The target is a DUF1722 domain-containing protein from Bacillales. Its site is largely helical, with a few loop residues, and mixes charged side chains with nonpolar ones. The binder is an antibody Fv.

Target: MDQKKTEILWREEKYNVMFHSQNYYNKIRQTMKNKAAYEEISALIEQALNLTPTEGSMRNACQHMWGYFKKVATEEEKKQYEQLIQTSSFSELLTFLRQLAEKYGVTYLLESRVLER

Starting Fv: VH: EVQLVQSGAEVKKPGASVKVSCKASGYDFYGYMIHWVRQAPGQGLEWIGGIRVHRGKTKYRQKFQGRVTMTADTSTSTVYMELSSLRSEDTAVYYCARDPPQHGEPYSSWKLDVWGQGTLVTVSS VL: DVQVTQSPSSLSASVGDRVTITCRSSQSAKYLGGRNRLSWYLHKPGKAPQLLIYEASNRASGVPDRFSGSGSGTDFTLTISSLQPEDFATYYCMQSSPTTATFGQGTKVEIK

The predicted pose of the binder on its target:
Amino acid sequence: MDQKKTEILWREEKYNVMFHSQNYYNKIRQTMKNKAAYEEISALIEQALNLTPTEGSMRNACQHMWGYFKKVATEEEKKQYEQLIQTSSFSELLTFLRQLAEKYGVTYLLESRVLER
Amino acid sequence: EVQLVQSGAEVKKPGASVKVSCKASGYDFYGYMIHWVRQAPGQGLEWIGGIRVHRGKTKYRQKFQGRVTMTADTSTSTVYMELSSLRSEDTAVYYCARDPPQHGEPYSSWKLDVWGQGTLVTVSS
Amino acid sequence: DVQVTQSPSSLSASVGDRVTITCRSSQSAKYLGGRNRLSWYLHKPGKAPQLLIYEASNRASGVPDRFSGSGSGTDFTLTISSLQPEDFATYYCMQSSPTTATFGQGTKVEIK
Repeated sequence: MDQKKTEILWREEKYNVMFHSQNYYNKIRQTMKNKAAYEEISALIEQALNLTPTEGSMRNACQHMWGYFKKVATEEEKKQYEQLIQTSSFSELLTFLRQLAEKYGVTYLLESRVLER
Repeated sequence: EVQLVQSGAEVKKPGASVKVSCKASGYDFYGYMIHWVRQAPGQGLEWIGGIRVHRGKTKYRQKFQGRVTMTADTSTSTVYMELSSLRSEDTAVYYCARDPPQHGEPYSSWKLDVWGQGTLVTVSS
Repeated sequence: DVQVTQSPSSLSASVGDRVTITCRSSQSAKYLGGRNRLSWYLHKPGKAPQLLIYEASNRASGVPDRFSGSGSGTDFTLTISSLQPEDFATYYCMQSSPTTATFGQGTKVEIK
């Protein structure tokens, strides 16, 4: 029960954590391997989300999420992605990734907190 | 056994509001989406909206935007749907239905696998 | 807005008949991974709806194997291979997206 709840939490927050800090993403992923309690994982996530994201962490998270679309995106969508990522337009890029998740039916991403409005 | 048990029938006047409850039991409520579907007399099924219970995140059919509010109380495993500014055409049986979380299936669809017994809401002057 | 149209609107059939109901959507129900976001429901008066088929072709738990679903994209079919007296009901298809769902108008099956 607690492990299933913890896995749901991590799945929904992992891209948000990655967006804020690669170091916390790695730490929490390792802590999840050790089957840590929900409260421990929740506290680590809260600590990560209190950090100010860096350009590197934002870019890394967006690149990972883009991976769901690389093989199916239209040429126009690929060009728009590359323009947004190259200009470091991460707020607009998150909005674009949410639109792609809706268009292509990627429920996994739509349930990720980083893409919520 | 998995059950969704709804509150009893309601009679309302036009312009009033109604709040229908849906209490879940027999499964882990956390992570599920609960949908609301209605059937007016002589009509088909109509999806109203749904709520992801642990986040409180809602999605509503556009025609109900502004009149419907869904909330969830995870401590009691209960979802509520409130419909305001009632009209005679809102007379219907209202159902709640659950949709399992699909964490291993990034492309899966909604499936409404367990339904409540229905709540008749009658709107008459 | 997705529009979902069932055919026929009603039919009469005898016990033992093969019954076919079609569902057509104005937009493709097929998403990444090849899954079709289309399900079928049975609804009898005075009872809650019952899930029959999900993702176009998968039978829900406890549903008899005389019920089968097929189709992809915009065109889908529910087949009842040998109609039983308890199969008198109205049948609905539903197409979903991550943000909304639309039912077909229903097909009433009357047993004669």

Binder residues are marked HC (heavy chain) or LC (light chain), and unmarked residues belong to the target. Numbering is sequential along each chain, with no antibody scheme. All structures and outcomes here come from computation, not from experiment. Each step is compared with the baseline, the best design so far.

Problem: HC His103 rests on Ile8 and hydrogen-bonds to Arg11, LC Leu32 lies against Val72 and Tyr104, and LC Pro98 meets Gly105 and Leu110. What does HC His103Phe/LC Leu32Gly/LC Pro98Arg do?

Solution: The combination is predicted to be damaging. The complex cannot be modelled reliably, and no single substitution can be blamed.

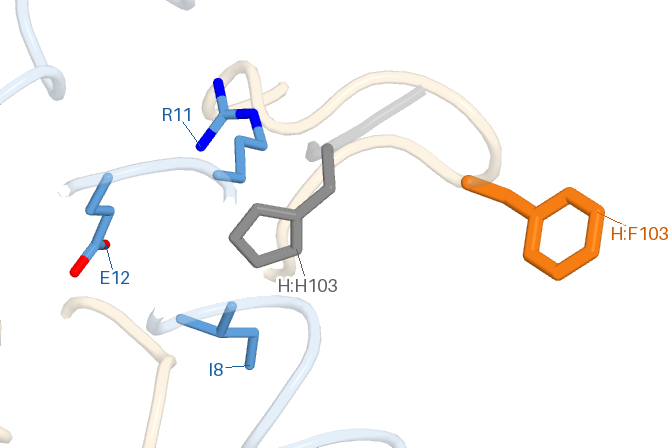
HC His103Phe is overlaid on the baseline pose near Ile8, Arg11 and Glu12, with the old side chain gray, the new one orange and target residues blue. Each close-up shows one of several predicted models, with close polar atoms joined by dashes; the text counts only contacts that most of the models share.

Problem: HC His54 leans on Glu12 and hydrogen-bonds to it. How does HC His54Thr fare?

Solution: It is predicted to be damaging, and the binder's placement is uncertain. Threonine can also hydrogen-bond but may be too short to reach the carboxylate.

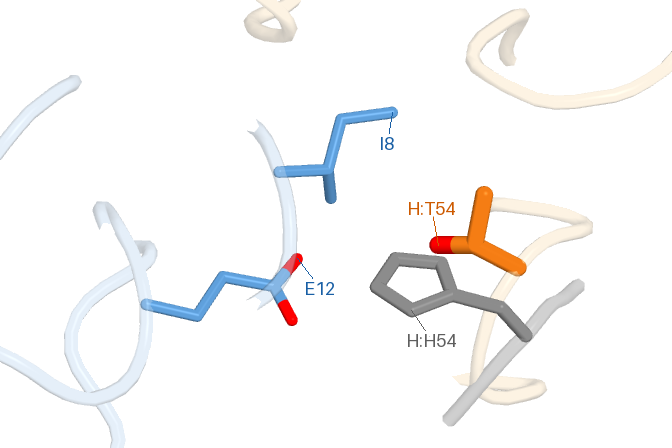
HC His54Thr is shown with Ile8 and Glu12.

Problem: HC Tyr30 packs against Lys5 and Ile8. What follows from HC Tyr30Pro?

Solution: A damaging effect is predicted, with no dependable structure. Proline probably gives up the ring's broad contact and may distort the loop.

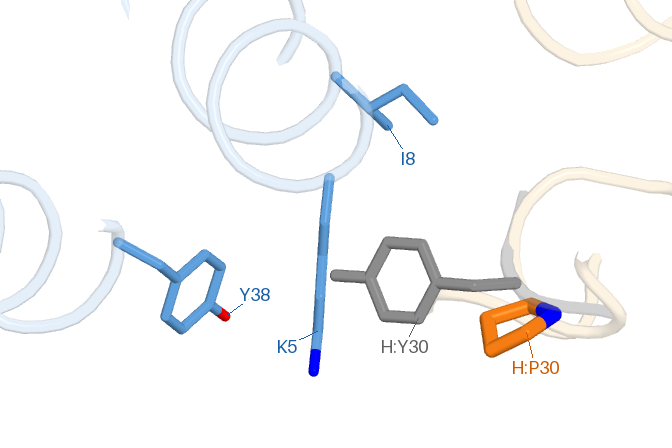
HC Tyr30Pro is overlaid on the baseline pose near Lys5, Ile8 and Tyr38.

Problem: HC Arg55 forms salt bridges with Glu12 and Glu116 and hydrogen-bonds to the Glu111 backbone. What about HC Arg55Leu?

Solution: This substitution is predicted to be damaging. No clear binding geometry emerges, but leucine can make none of those polar interactions, which likely explains the loss.

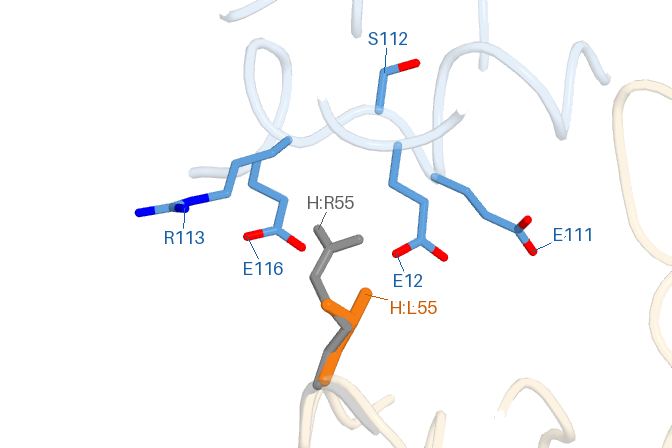
HC Arg55Leu is overlaid on the baseline pose near Glu12, Glu111 and Glu116.

Problem: LC Tyr31 covers Tyr104 and Gly105, LC Thr99 touches Glu102, and HC Arg55 pairs with its glutamates. What does HC Arg55Leu/LC Tyr31Asp/LC Thr99Asn give?

Solution: The set is predicted to be damaging and leaves the pose unresolved. Losing the arginine hurts by itself, so the LC substitutions cannot be judged.

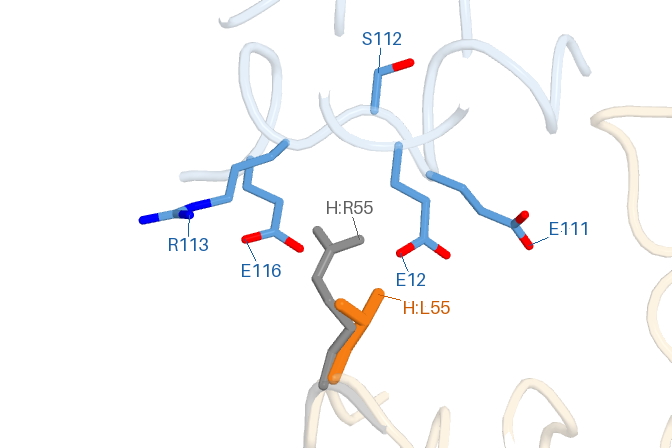
This step's HC Arg55Leu is overlaid on the baseline pose beside Glu12, Glu111 and Glu116.

Problem: HC Arg52 makes a salt bridge with Glu111. What happens with HC Arg52Glu?

Solution: The charge reversal is predicted to be damaging. There is no trustworthy structure to inspect, but repulsion presumably replaces attraction. The starting design is still the baseline.

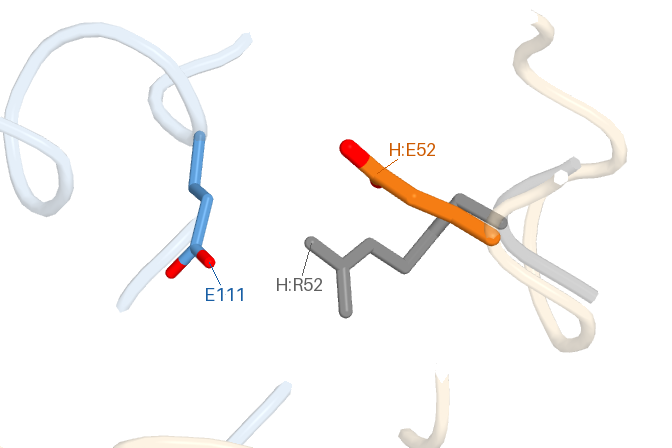
HC Arg52Glu is shown with Glu111.

Problem: HC His103 contacts Ile8 and hydrogen-bonds to Arg11. How does HC His103Val compare?

Solution: Valine is predicted to be advantageous and enters the baseline. It packs against Glu7 and Ile8, while HC Pro101 reaches Ile8, HC Arg55 settles against Glu12, and the HC Gln102 backbone bonds to Arg11. A compact nonpolar side chain may let the loop sit closer to this helix.

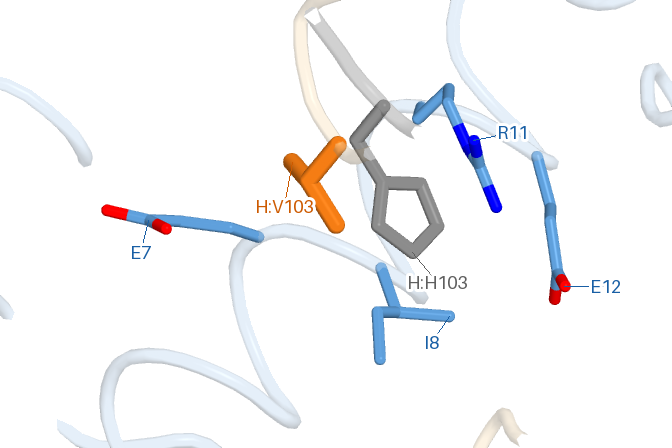
HC His103Val is shown with Glu7, Ile8, Arg11 and Glu12.

Problem: HC Glu105 has no consistent contact with the target. What does HC Glu105Asp do?

Solution: It is predicted to be strongly advantageous and is carried forward. Aspartate only grazes Tyr108, but HC Tyr107 gains packing against Tyr68, while hydrogen bonds to Arg11 and Thr107 are lost elsewhere. Direct contacts do not explain so large a gain; perhaps the shorter side chain favors a better loop shape.

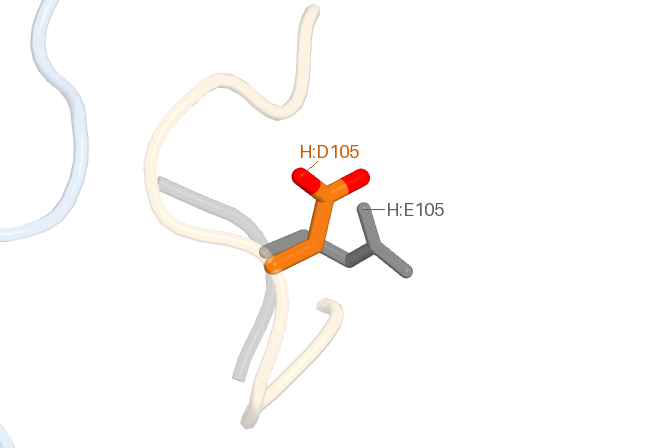
HC Glu105Asp is shown with no target residue near enough to draw.

Problem: HC Pro101 touches Ile8, and its backbone bonds to Arg11. What comes of HC Pro101Tyr?

Solution: The substitution is predicted to be tolerated, with little change, so the baseline stands. Tyrosine spreads over Ile8, Arg11 and Glu111 and hydrogen-bonds to Glu12. Losing proline's rigidity may offset those additions.

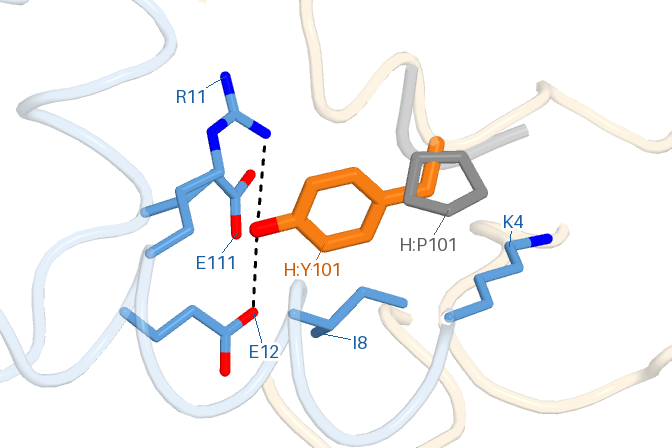
HC Pro101Tyr is shown with Ile8, Arg11, Glu12 and Glu111.

Problem: HC Tyr32 brushes Lys4, HC Pro101 contacts Ile8 and Arg11, and HC Gly104 skims Tyr108. How does HC Tyr32Asp/HC Pro101Tyr/HC Gly104Tyr perform?

Solution: Together they are predicted to be advantageous, and all three join the baseline. HC Tyr101 packs against Ile8 and Arg11 and bonds to Glu12, HC Tyr104 lies on Glu7 and bonds to it, and HC Asp32 has no lasting contact. Fuller coverage of this helix plausibly helps, though no substitution can take the credit alone.

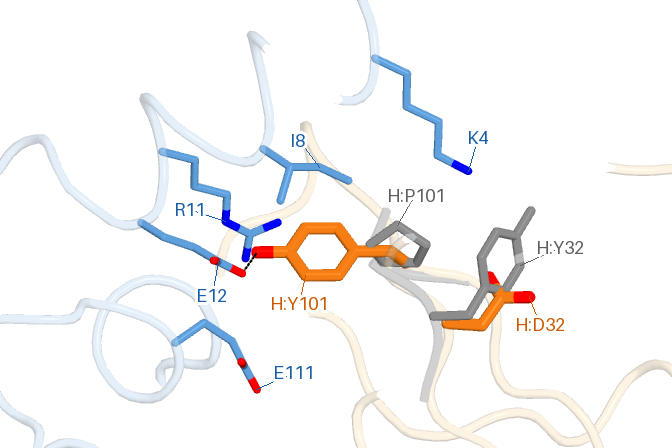
HC Pro101Tyr and HC Tyr32Asp are shown with Lys4, Ile8, Arg11 and Glu12.

Problem: LC Tyr31 now lies across Lys103, Tyr104 and Gly105. What is the effect of LC Tyr31Phe?

Solution: It is predicted to be tolerated but neutral, and is not kept. Phenylalanine covers the same residues, suggesting that the hydroxyl contributes little.

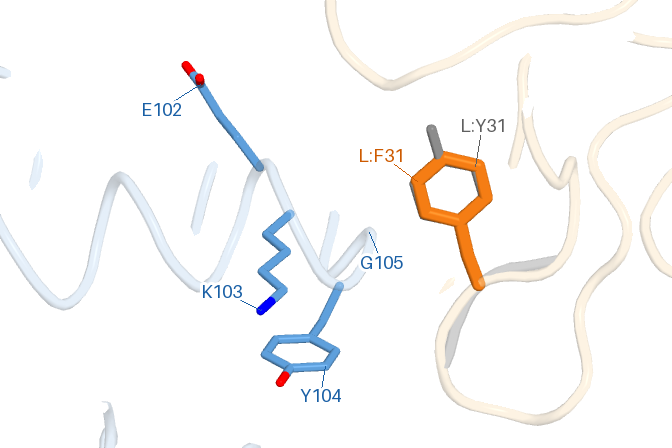
LC Tyr31Phe is shown with Lys103, Tyr104 and Gly105.

Problem: HC Tyr107 rests against Tyr68 and Val106. Where does HC Tyr107Thr lead?

Solution: Threonine is predicted to be damaging. It loses Tyr68 and makes only glancing contact with Gly105, Val106 and Thr107, probably because it is too small to span this patch.

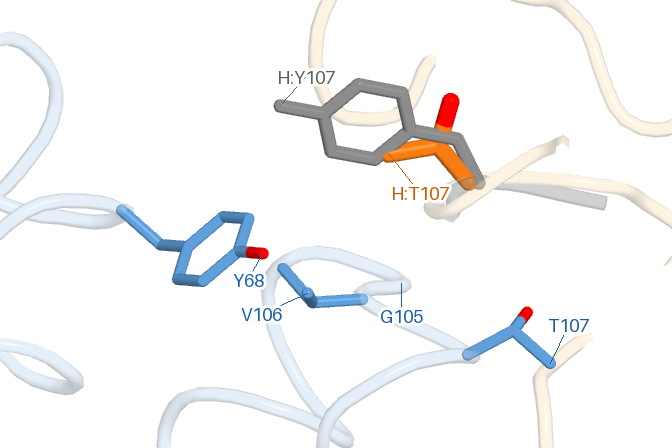
HC Tyr107Thr is shown with Tyr68, Gly105, Val106 and Thr107.

Problem: HC Pro106 sits on Tyr108 and makes backbone-to-backbone hydrogen bonds with Thr107 and Tyr108. What about HC Pro106Ile?

Solution: Isoleucine is predicted to be tolerated, about level with the baseline, which stays. It preserves those contacts and picks up Tyr68 as HC Tyr107 lets go of it, so the exchange may balance out.

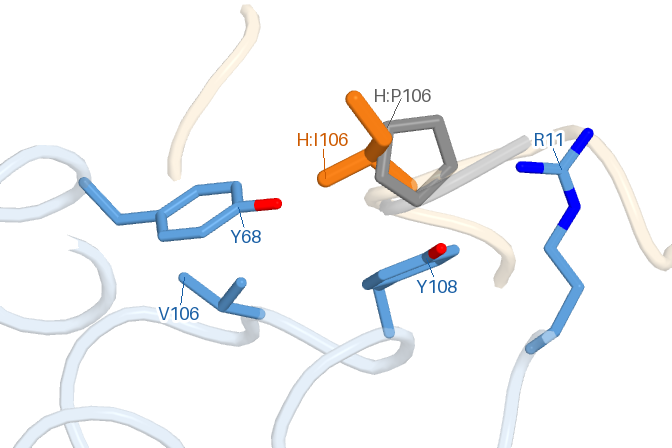
HC Pro106Ile is shown with Tyr68, Val106 and Tyr108.

Problem: HC Asp105 now has just a faint contact with Arg11. How does HC Asp105Trp fare?

Solution: This step is predicted to be damaging. Tryptophan scarcely reaches Thr107, and HC Tyr107 comes off Tyr68. Since aspartate beats both glutamate and tryptophan, a short side chain may suit the loop's shape.

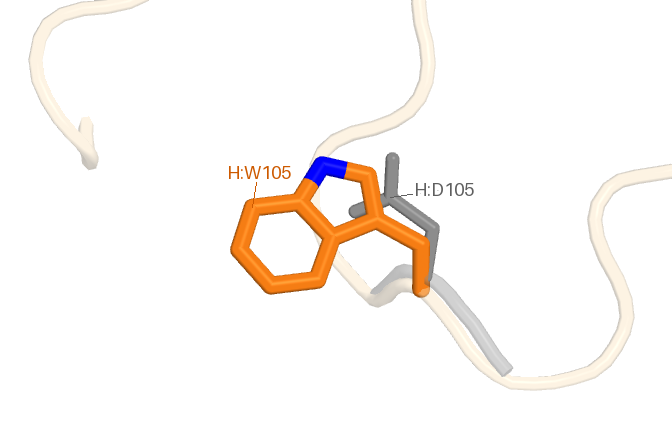
HC Asp105Trp is shown with no target residue within drawing range.

Problem: HC Val103 packs against Glu7 and Ile8, LC Leu32 against Val72 and Tyr104, and LC Thr99 lightly touches Glu102. What results from HC Val103Glu/LC Leu32Tyr/LC Thr99His?

Solution: The trio is predicted to be severely damaging. LC His99 hydrogen-bonds to Glu102, but LC Tyr32 loses the packing against Tyr104. HC Glu103 puts negative charge beside Glu7, and the bonds from HC Tyr101 to Glu12 and HC Tyr104 to Glu7 disappear. Repulsion is a plausible contributor, though it is not isolated here.

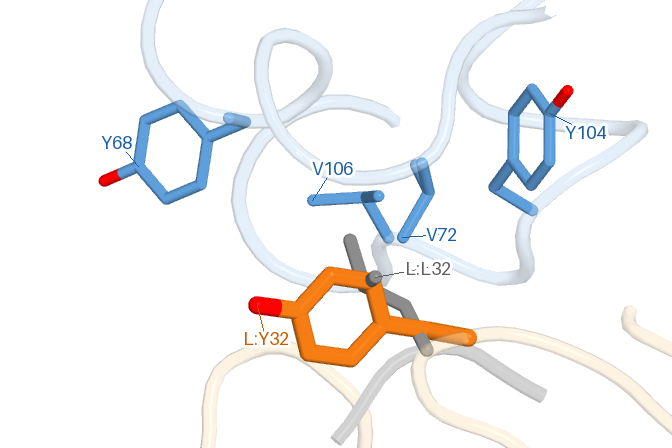
LC Leu32Tyr is shown with Tyr68, Val72, Tyr104 and Val106.

Problem: HC Tyr107 covers Tyr68 and Val106 in the baseline. What does HC Tyr107Asn bring?

Solution: A severely damaging effect is predicted. Asparagine keeps Val106 and bonds to the Thr107 and Tyr108 backbone, but it misses Tyr68, and HC Pro106 and HC Ser108 lose their backbone bonds to Thr107. The amide may compete with its neighbors, compounding the loss of the ring.

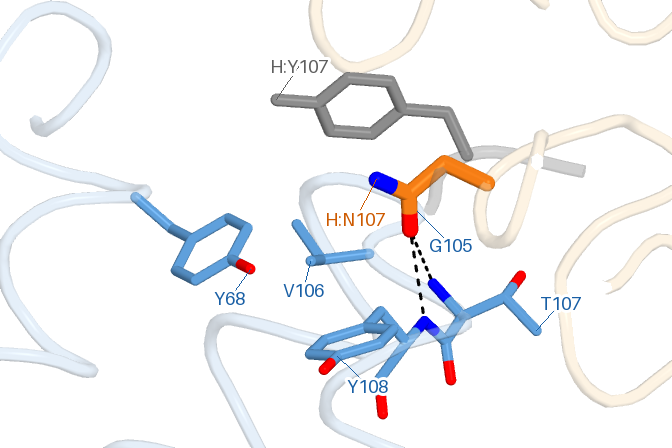
HC Tyr107Asn is shown with Tyr68, Val106, Thr107 and Tyr108.

The best design overall carries HC Tyr32Asp/HC Pro101Tyr/HC His103Val/HC Gly104Tyr/HC Glu105Asp with an unchanged LC. It is predicted to bind far better than the start, through a confidently modelled interface.

Final Fv: VH: EVQLVQSGAEVKKPGASVKVSCKASGYDFYGDMIHWVRQAPGQGLEWIGGIRVHRGKTKYRQKFQGRVTMTADTSTSTVYMELSSLRSEDTAVYYCARDPYQVYDPYSSWKLDVWGQGTLVTVSS VL: DVQVTQSPSSLSASVGDRVTITCRSSQSAKYLGGRNRLSWYLHKPGKAPQLLIYEASNRASGVPDRFSGSGSGTDFTLTISSLQPEDFATYYCMQSSPTTATFGQGTKVEIK

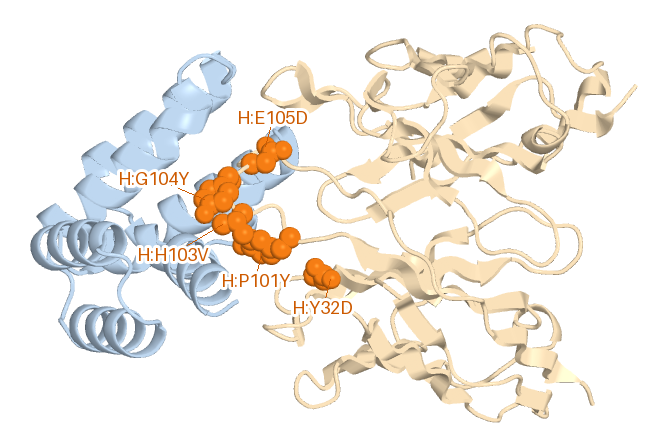
The whole final complex shows the target in pale blue, the binder in pale orange, and side chains that differ from the start as orange spheres.

What, then, does this target want? The predictions favor arginines at HC 52 and 55 facing the acidic patch of Glu12, Glu111 and Glu116, with histidine at HC 54 bonding to Glu12. Along the helix bearing Glu7 and Ile8, they favor tyrosine at HC 30 and compact, nonpolar valine at HC 103. Tyrosines at HC 101 and 104 are favored as part of a set with HC Asp32.

Around Tyr68 and Val106, the preference is for an aromatic ring at HC 107, supported by a short aspartate at HC 105 and backbone hydrogen bonds from HC 106, where proline or isoleucine serves. Either tyrosine or phenylalanine suits LC 31.

The predictions argue against removing or reversing the arginines' charge, shrinking HC 30, 54 or 107, adding bulk at HC 105 and, less certainly, placing an acid beside Glu7. They also give no automatic reward for extra contacts, and they show that a residue hardly touching the target can still matter greatly.